# A minibinder against proteinase inhibitor I78, side chain by side chain

Our target was proteinase inhibitor I78 from sordariomyceta, or possibly one domain of it: MPLIVPGLQNVDAQSSNANSQSSWEKQLMGKTLNTDGKTDELTFAVEDLPEVHRIIQPGQNVTRDTDENRLNVLLDGDGTVRNVYFG

We started from a minibinder of 92 residues: MLEIIERLMRIYNELSPEDKDYLENYANVLIKIRNNVIAMAMSGSHSSSIYRMLAMPLYKVIKPFIYKFEMKGDTRNLARAERLLREVEMLL

A model of the two together, with the target as the first chain:
Amino acid sequence: MPLIVPGLQNVDAQSSNANSQSSWEKQLMGKTLNTDGKTDELTFAVEDLPEVHRIIQPGQNVTRDTDENRLNVLLDGDGTVRNVYFG
Amino acid sequence: MLEIIERLMRIYNELSPEDKDYLENYANVLIKIRNNVIAMAMSGSHSSSIYRMLAMPLYKVIKPFIYKFEMKGDTRNLARAERLLREVEMLL
Repeated sequence: MPLIVPGLQNVDAQSSNANSQSSWEKQLMGKTLNTDGKTDELTFAVEDLPEVHRIIQPGQNVTRDTDENRLNVLLDGDGTVRNVYFG
Repeated sequence: MLEIIERLMRIYNELSPEDKDYLENYANVLIKIRNNVIAMAMSGSHSSSIYRMLAMPLYKVIKPFIYKFEMKGDTRNLARAERLLREVEMLL
């Protein structure tokens, strides 16, 4: 039976955007994206990214729209993930 | 190279539990690199060429520390990690 009482729930705060963003930060920050390999300790396979995502190169212009379900993956100049965020 | 690894491990061990959780996978990679460096030293392997092969993984594993410290505004540990990165860059 789902819990339908609204209010302060640490599980909801844990499972919302902040917790999801922290999980992706842990998996992605400092890794190199690859298209041919598997995810390991230092690389992350692009196919393992969530279905709704955007990869941003250094200096790339992005649209000003926001999408709270879209994971933005910001790369630095050597292709290493510098930051991740939803929006 | 071993000295650089040990200095980064010290930084990791000083971190809060939250920051350690963020960096745990990279700390594990660092330990693997350290074990390989030690094994090569114990075997008497030719050192310069093989140590350069380990420098790239070390370079890669320092970057998540730098990015985490930048994101948190931890200027002390950022400076420490940036120094280590520069030292590793000289080995590449």

Two binder helices met the site. Helix 2 lay against the target's K26, M29, E41 and L42, while helix 3 reached the target's G30 and a stretch holding D76, D78, T80, V81 and R82. Every structure here was predicted, and every effect on binding came from a computed assessment of the interface, with nothing measured.

Each trial was made from, and compared with, the best design so far, which we will call the reference. All replacements were in the binder.

## Helix 3 and its contacts

Trial 1 combined V to F at position 61 with P to Y at position 64. The valine had grazed target L42, and the proline had rested on target G30. The variant ranked worse and could not be placed reliably on the target. Perhaps there was too little room for two aromatic rings.

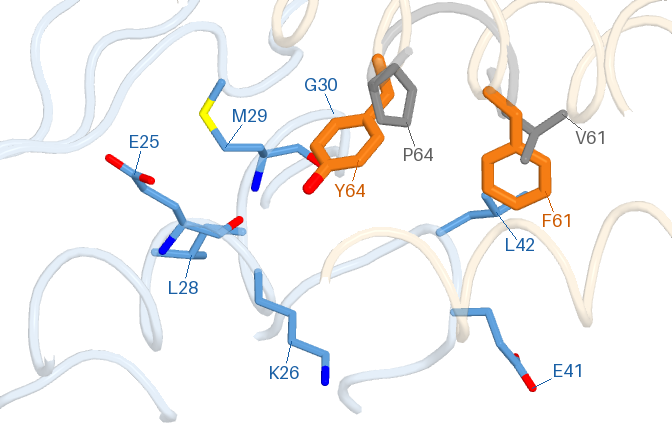
V to F at 61 and P to Y at 64 near target M29, G30 and L42, with old side chains gray, new ones orange and target residues blue. The close-ups each come from a single predicted structure, whose polar contacts are dashed; some don't hold up in repeat predictions, and the text doesn't count them.

Trial 2 made K to G at position 60 and E to W at position 70. The lysine had brushed target G30, T32 and L42, and the glutamate had formed a salt bridge with target R82. The pair was predicted to be deleterious, leaving the binding mode uncertain. Either the lost charge pair or glycine's tendency to loosen helices could have contributed.

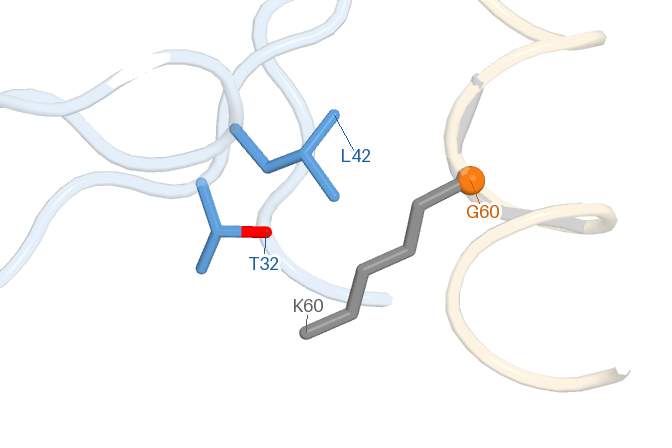
K to G at 60, beside target T32 and L42.

## The target's M29 and its acidic patch

Trial 3 tested Y to N at position 26, where the tyrosine had hydrogen-bonded to the backbone of target M29. The modelled interface deteriorated, and no dependable arrangement emerged. Asparagine can form hydrogen bonds too, but it was probably too short to reach.

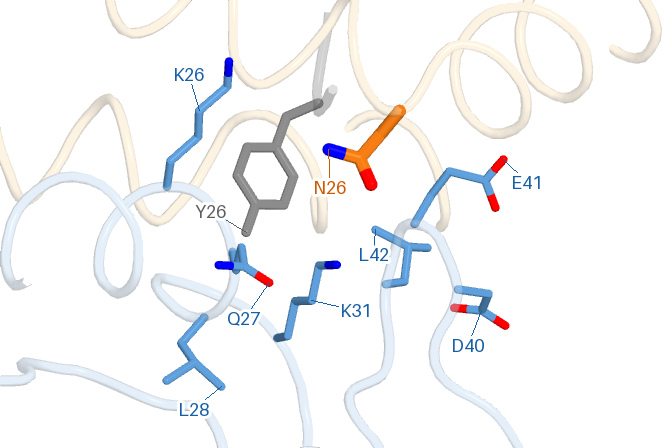
Y to N at 26, with target K26, K31, E41 and L42.

Trial 4 was Y to E at position 67. This tyrosine had hydrogen-bonded to target D76 and leaned on target V81 and R82. The design ranked worse, with no trustworthy placement. The likely trouble was trading a broad ring for a negative charge beside an aspartate.

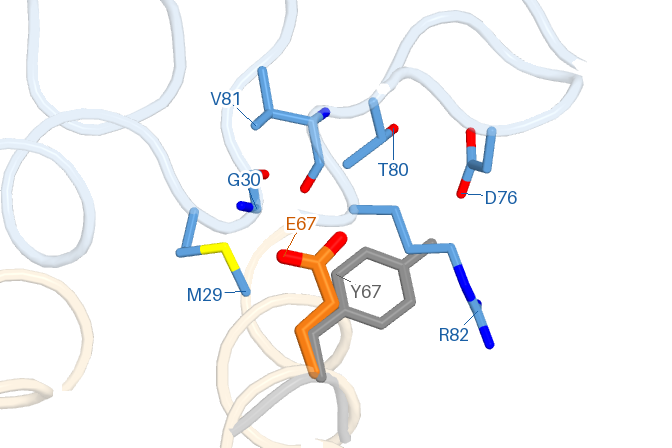
Y to E at 67, facing target D76, V81 and R82.

In trial 5 came K to Y at position 63, whose lysine had made salt bridges with target D76 and D78 while lying against target T80. The replacement was predicted to be deleterious, and the complex was poorly defined. A neutral ring presumably could not stand in for a positive charge between two acids.

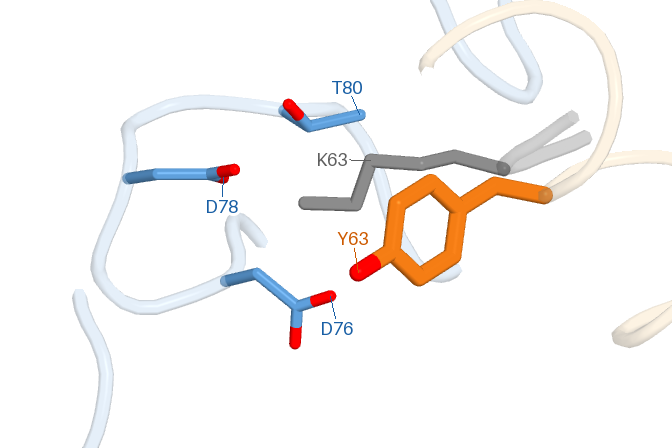
K to Y at 63, with target D76, D78 and T80.

Trial 6 made Y to W at position 26, again replacing the tyrosine bonded to the backbone of target M29. The modelled interface improved greatly, and this design became the reference. Tryptophan kept that hydrogen bond and also settled against target G30, K31 and L42. Elsewhere, binder N25 gained a hydrogen bond to the backbone of target E41, and binder K63 gained one to target T80. The indole likely suited this spot because it combines a hydrogen-bond donor with a wider packing surface.

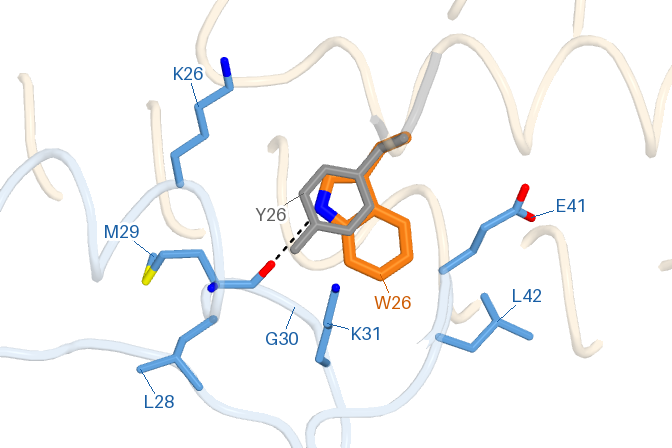
Y to W at 26, among target M29, G30, K31 and L42.

Trial 7 paired W to Y at position 26 with K to N at position 32. The tryptophan had covered target M29 through K31 and L42, and the lysine had formed a salt bridge with target E41. This ranked far worse and lacked a convincing binding mode. The return to tyrosine probably undid the previous gain, so the lysine's own worth remained unclear.

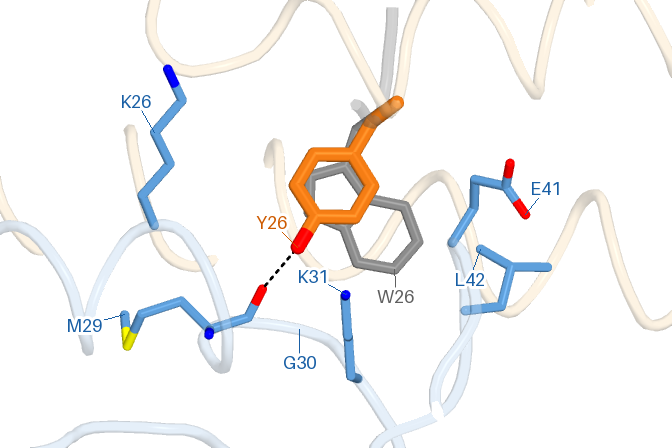
W to Y at 26, with target M29, G30, K31 and L42.

## The target's helix and the charged contacts

Trial 8 brought Y to F at position 22 and Y to R at position 59. The first tyrosine had rested against target E25, and the second had only skimmed target D78. The pair was predicted to be beneficial, and both were carried into the new reference.

The phenylalanine now lay against target E25, K26 and M29, and the arginine formed a salt bridge with target D78. Binder K60 gained a hydrogen bond to target T32 and contact with target L42, while binder K63 lost its hydrogen bond to target T80. A ring without a hydroxyl may have suited the methionine and the hydrocarbon stems of its neighbours, but neither replacement was tested alone.

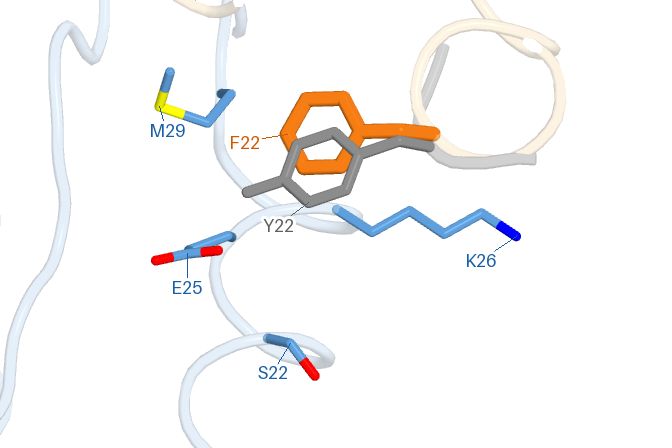
Y to F at 22, beside target E25, K26 and M29.

Trial 9 joined F to Y at position 22 with K to H at position 63. The phenylalanine had touched target E25, K26 and M29, and the lysine had bridged target D76 and D78. The modelled interface deteriorated sharply, and placement became unreliable. Histidine, shorter and mostly uncharged, probably served the acids poorly, though the restored hydroxyl may also have mattered.

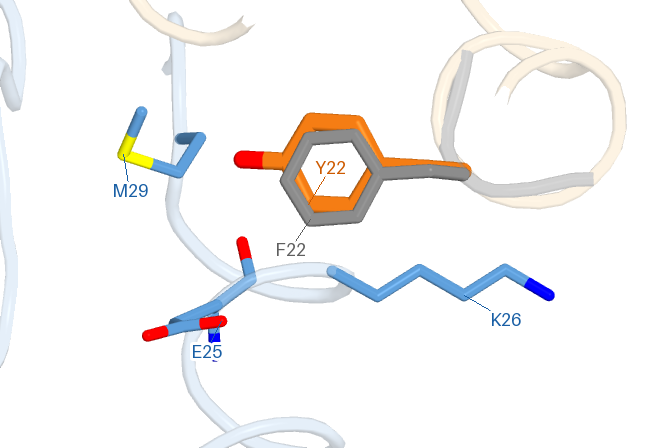
F to Y at 22, with target E25, K26 and M29.

Trial 10 made Y to E at position 67 and E to H at position 70. In this reference the tyrosine had contacted target M29, D76 and R82, and the glutamate had paired with that same arginine. The variant ranked far worse, without a well-defined complex. As in trial 4, a missing ring and an added acid offered a plausible reason, perhaps compounded by removing the salt bridge.

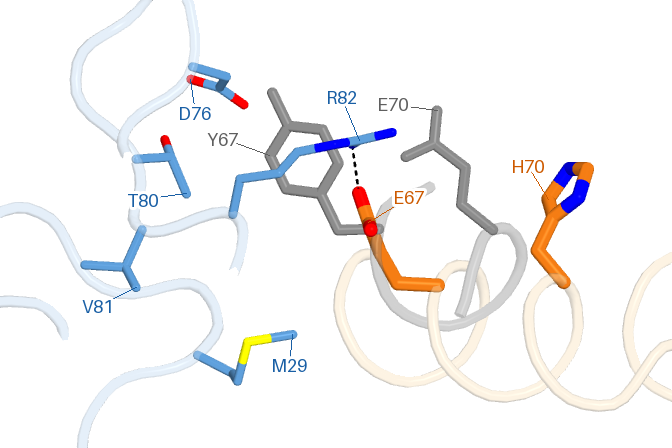
Y to E at 67 and E to H at 70, near target M29, D76 and R82.

Trial 11 combined K to T at position 63 with E to Q at position 70, replacing the partners of target D76, D78 and R82. It was predicted to be strongly deleterious. The threonine only grazed target T80, and the glutamine held no lasting contact. Binder R59 also lost its salt bridge, and binder Y67 its packing against target D76. These neutral side chains apparently could not replace the charge pairs.

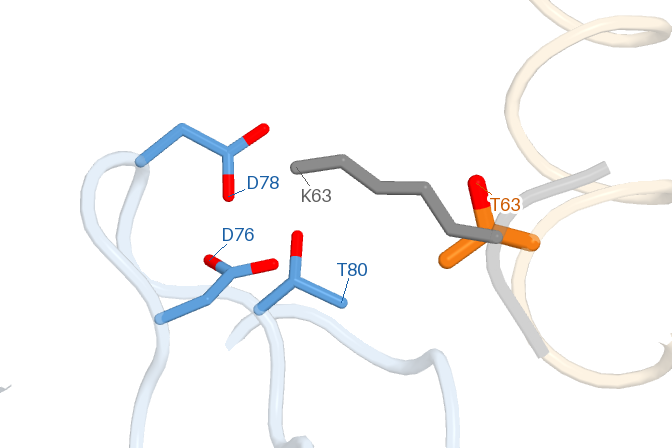
K to T at 63, with target D76, D78 and T80.

## Around the target's L42 and D78

Trial 12 tested N to E at position 25 with W to F at position 26. The old residues had hydrogen-bonded to the target backbone, at E41 and M29 respectively. The design ranked far worse, and its position on the target was uncertain. Phenylalanine has no side-chain donor, and the new glutamate may have been repelled by target E41.

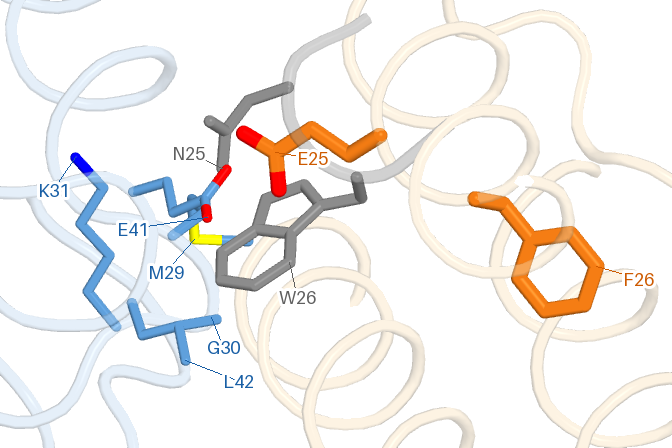
N to E at 25 and W to F at 26, near target M29, E41 and L42.

Trial 13 made K to Y at position 60 and E to K at position 70. The lysine had engaged target T32 and L42, and the glutamate target R82. The modelled interface deteriorated greatly. The new tyrosine lay against target T80, while the new lysine found no stable partner. Binder Y67 gained contacts with target G30 and T80, but binder R59 lost its bridge to target D78, and binder K63 its hold on target D76 and T80. Helix 3 may have shifted, perhaps partly through repulsion from target R82.

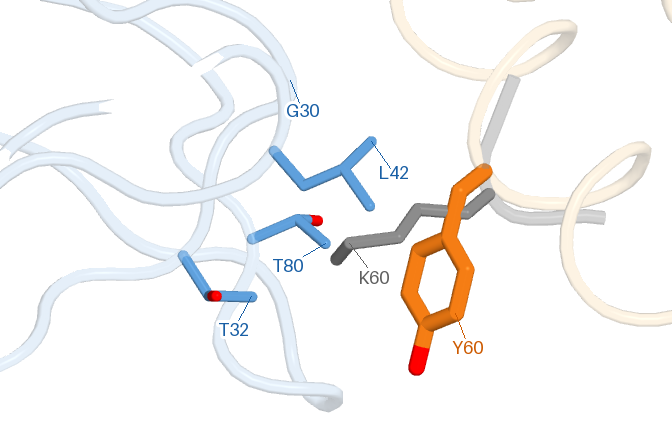
K to Y at 60, among target T32, L42 and T80.

Trial 14 was R to K at position 59, where the arginine had formed a salt bridge with target D78. This was predicted to be roughly neutral, and the reference kept arginine. The lysine made no persistent contact, suggesting that this bridge contributed little. The gain in trial 8 may therefore have come from position 22, from losing the tyrosine at 59, or from a general benefit of positive charge.

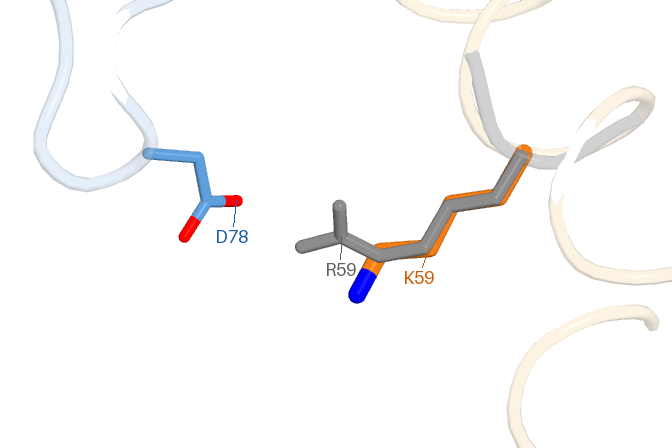
R to K at 59, beside target D78.

## Both helices around the target's M29 and D76

Trial 15 introduced Y to D at position 67, whose ring had lain against target M29 and R82 and hydrogen-bonded to target D76. It ranked far worse, with no credible placement. Like glutamate, aspartate probably left a gap and set like charges close together.

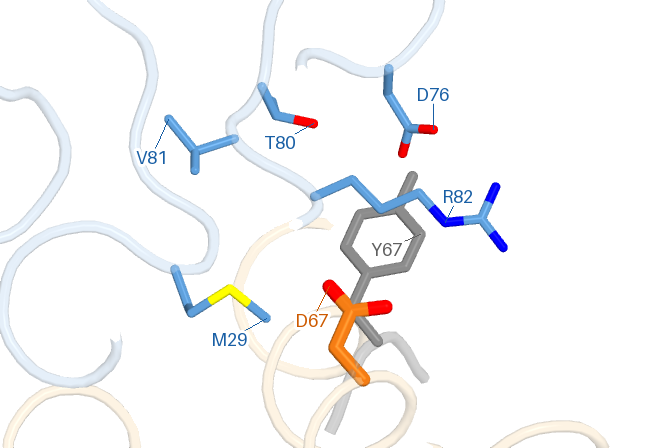
Y to D at 67, with target M29, D76 and R82.

Trial 16 paired D to E at position 21 with W to I at position 26. The aspartate had formed a salt bridge with target K26, and the tryptophan had spanned target M29 through K31 and L42. The pair was predicted to be highly deleterious. The glutamate scarcely reached target K26, and the isoleucine kept no regular contact. Binder F22 lost touch with target K26, and binder N25 with target E41. Without the indole, helix 2 may have sat less snugly, though the longer acid could have shared the blame.

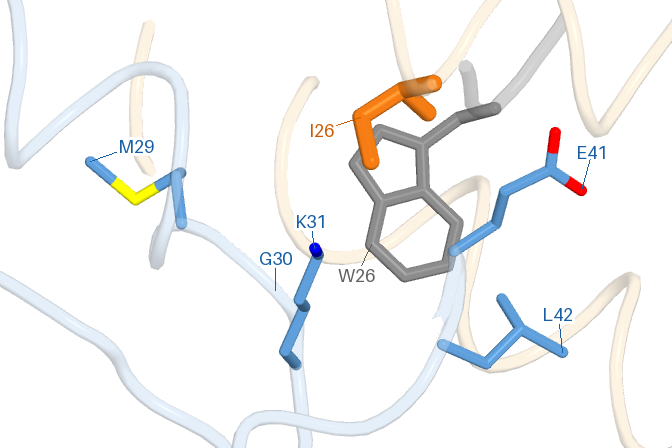
W to I at 26, with target M29, G30, K31 and L42.

Trial 17 made K to M at position 63 and E to K at position 70, where the old side chains had bridged to target D76, D78 and R82. The modelled interface deteriorated severely, leaving no clear binding mode. Methionine offers roughly lysine's length without its charge, and the new lysine would have faced an arginine, so lost charge complementarity was the likely cause.

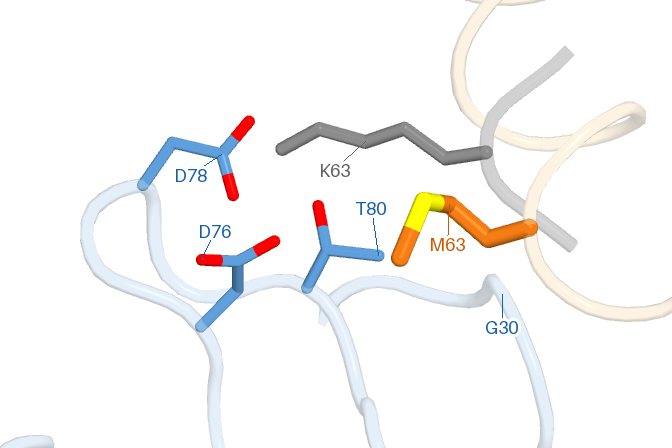
K to M at 63, near target D76, D78 and T80.

Trial 18 combined F to R at position 22 with N to R at position 25. The phenylalanine had rested on target E25, K26 and M29, and the asparagine had bonded to the backbone of target E41. The variant ranked far worse and could not be positioned with confidence. Nearby target acids apparently did not make arginines a substitute for a fitted ring and a compact hydrogen-bonding side chain.

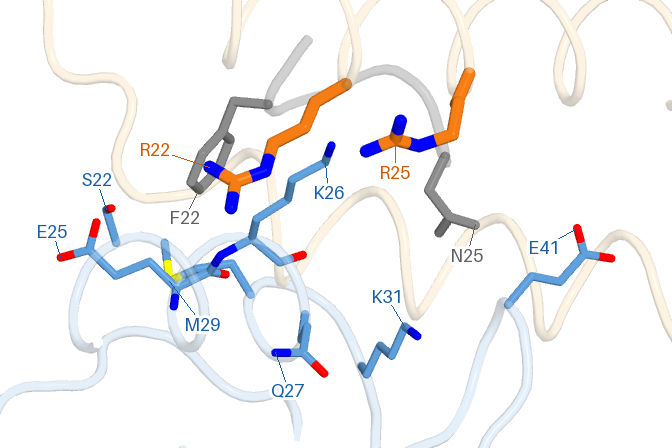
F to R at 22 and N to R at 25, with target E25, K26, M29 and E41.

Trial 19 brought K to Y at position 68 and N to A at position 77. The lysine had just brushed target M29, and the asparagine, on helix 4, had made no consistent target contact. The design ranked better and became the reference. The tyrosine still only brushed target M29 and the alanine found no partner, so the contacts did not explain the gain.

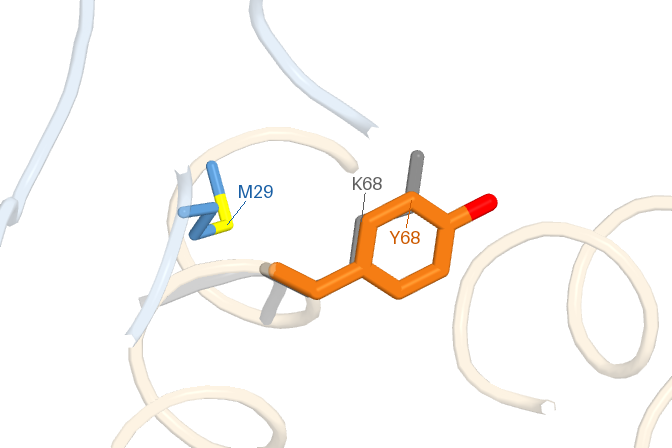
K to Y at 68, beside target M29.

## The whole interface

The design from trial 19 was the best overall and ranked far better than the start, with a confidently predicted interface. It carried five replacements, giving binder F22, W26, R59, Y68 and A77.

Its sequence was: MLEIIERLMRIYNELSPEDKDFLENWANVLIKIRNNVIAMAMSGSHSSSIYRMLAMPLRKVIKPFIYYFEMKGDTRALARAERLLREVEMLL

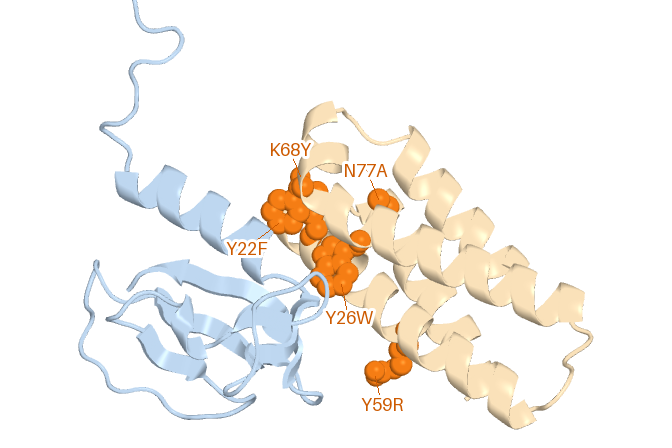
The whole final complex, with the target pale blue, the binder pale orange and side chains that differ from the start as orange spheres.

So what did this target want from a binder? On helix 2, the predictions most clearly favored tryptophan at position 26, a broad ring that could also hydrogen-bond to the backbone of target M29. The preferred designs surrounded it with a nonpolar ring at 22, a compact amide at 25, and charges at 21 and 32 to match target K26 and E41, although none of these was tested alone.

On helix 3, the predictions favored lysine at 63 between target D76 and D78, and tyrosine at 67 for both packing and hydrogen bonding. Lysine at 60, proline at 64 and an acid at 70 facing target R82 had support only from paired replacements. Position 59 accepted either arginine or lysine, and tyrosine at 68 with alanine at 77 was favored for no evident reason.

The predictions argued against smaller side chains at 26, acids at 67 and loss of the positive charge at 63. Less certainly, they also disfavored charged residues at 22 or 25 and removal of the acid at 70.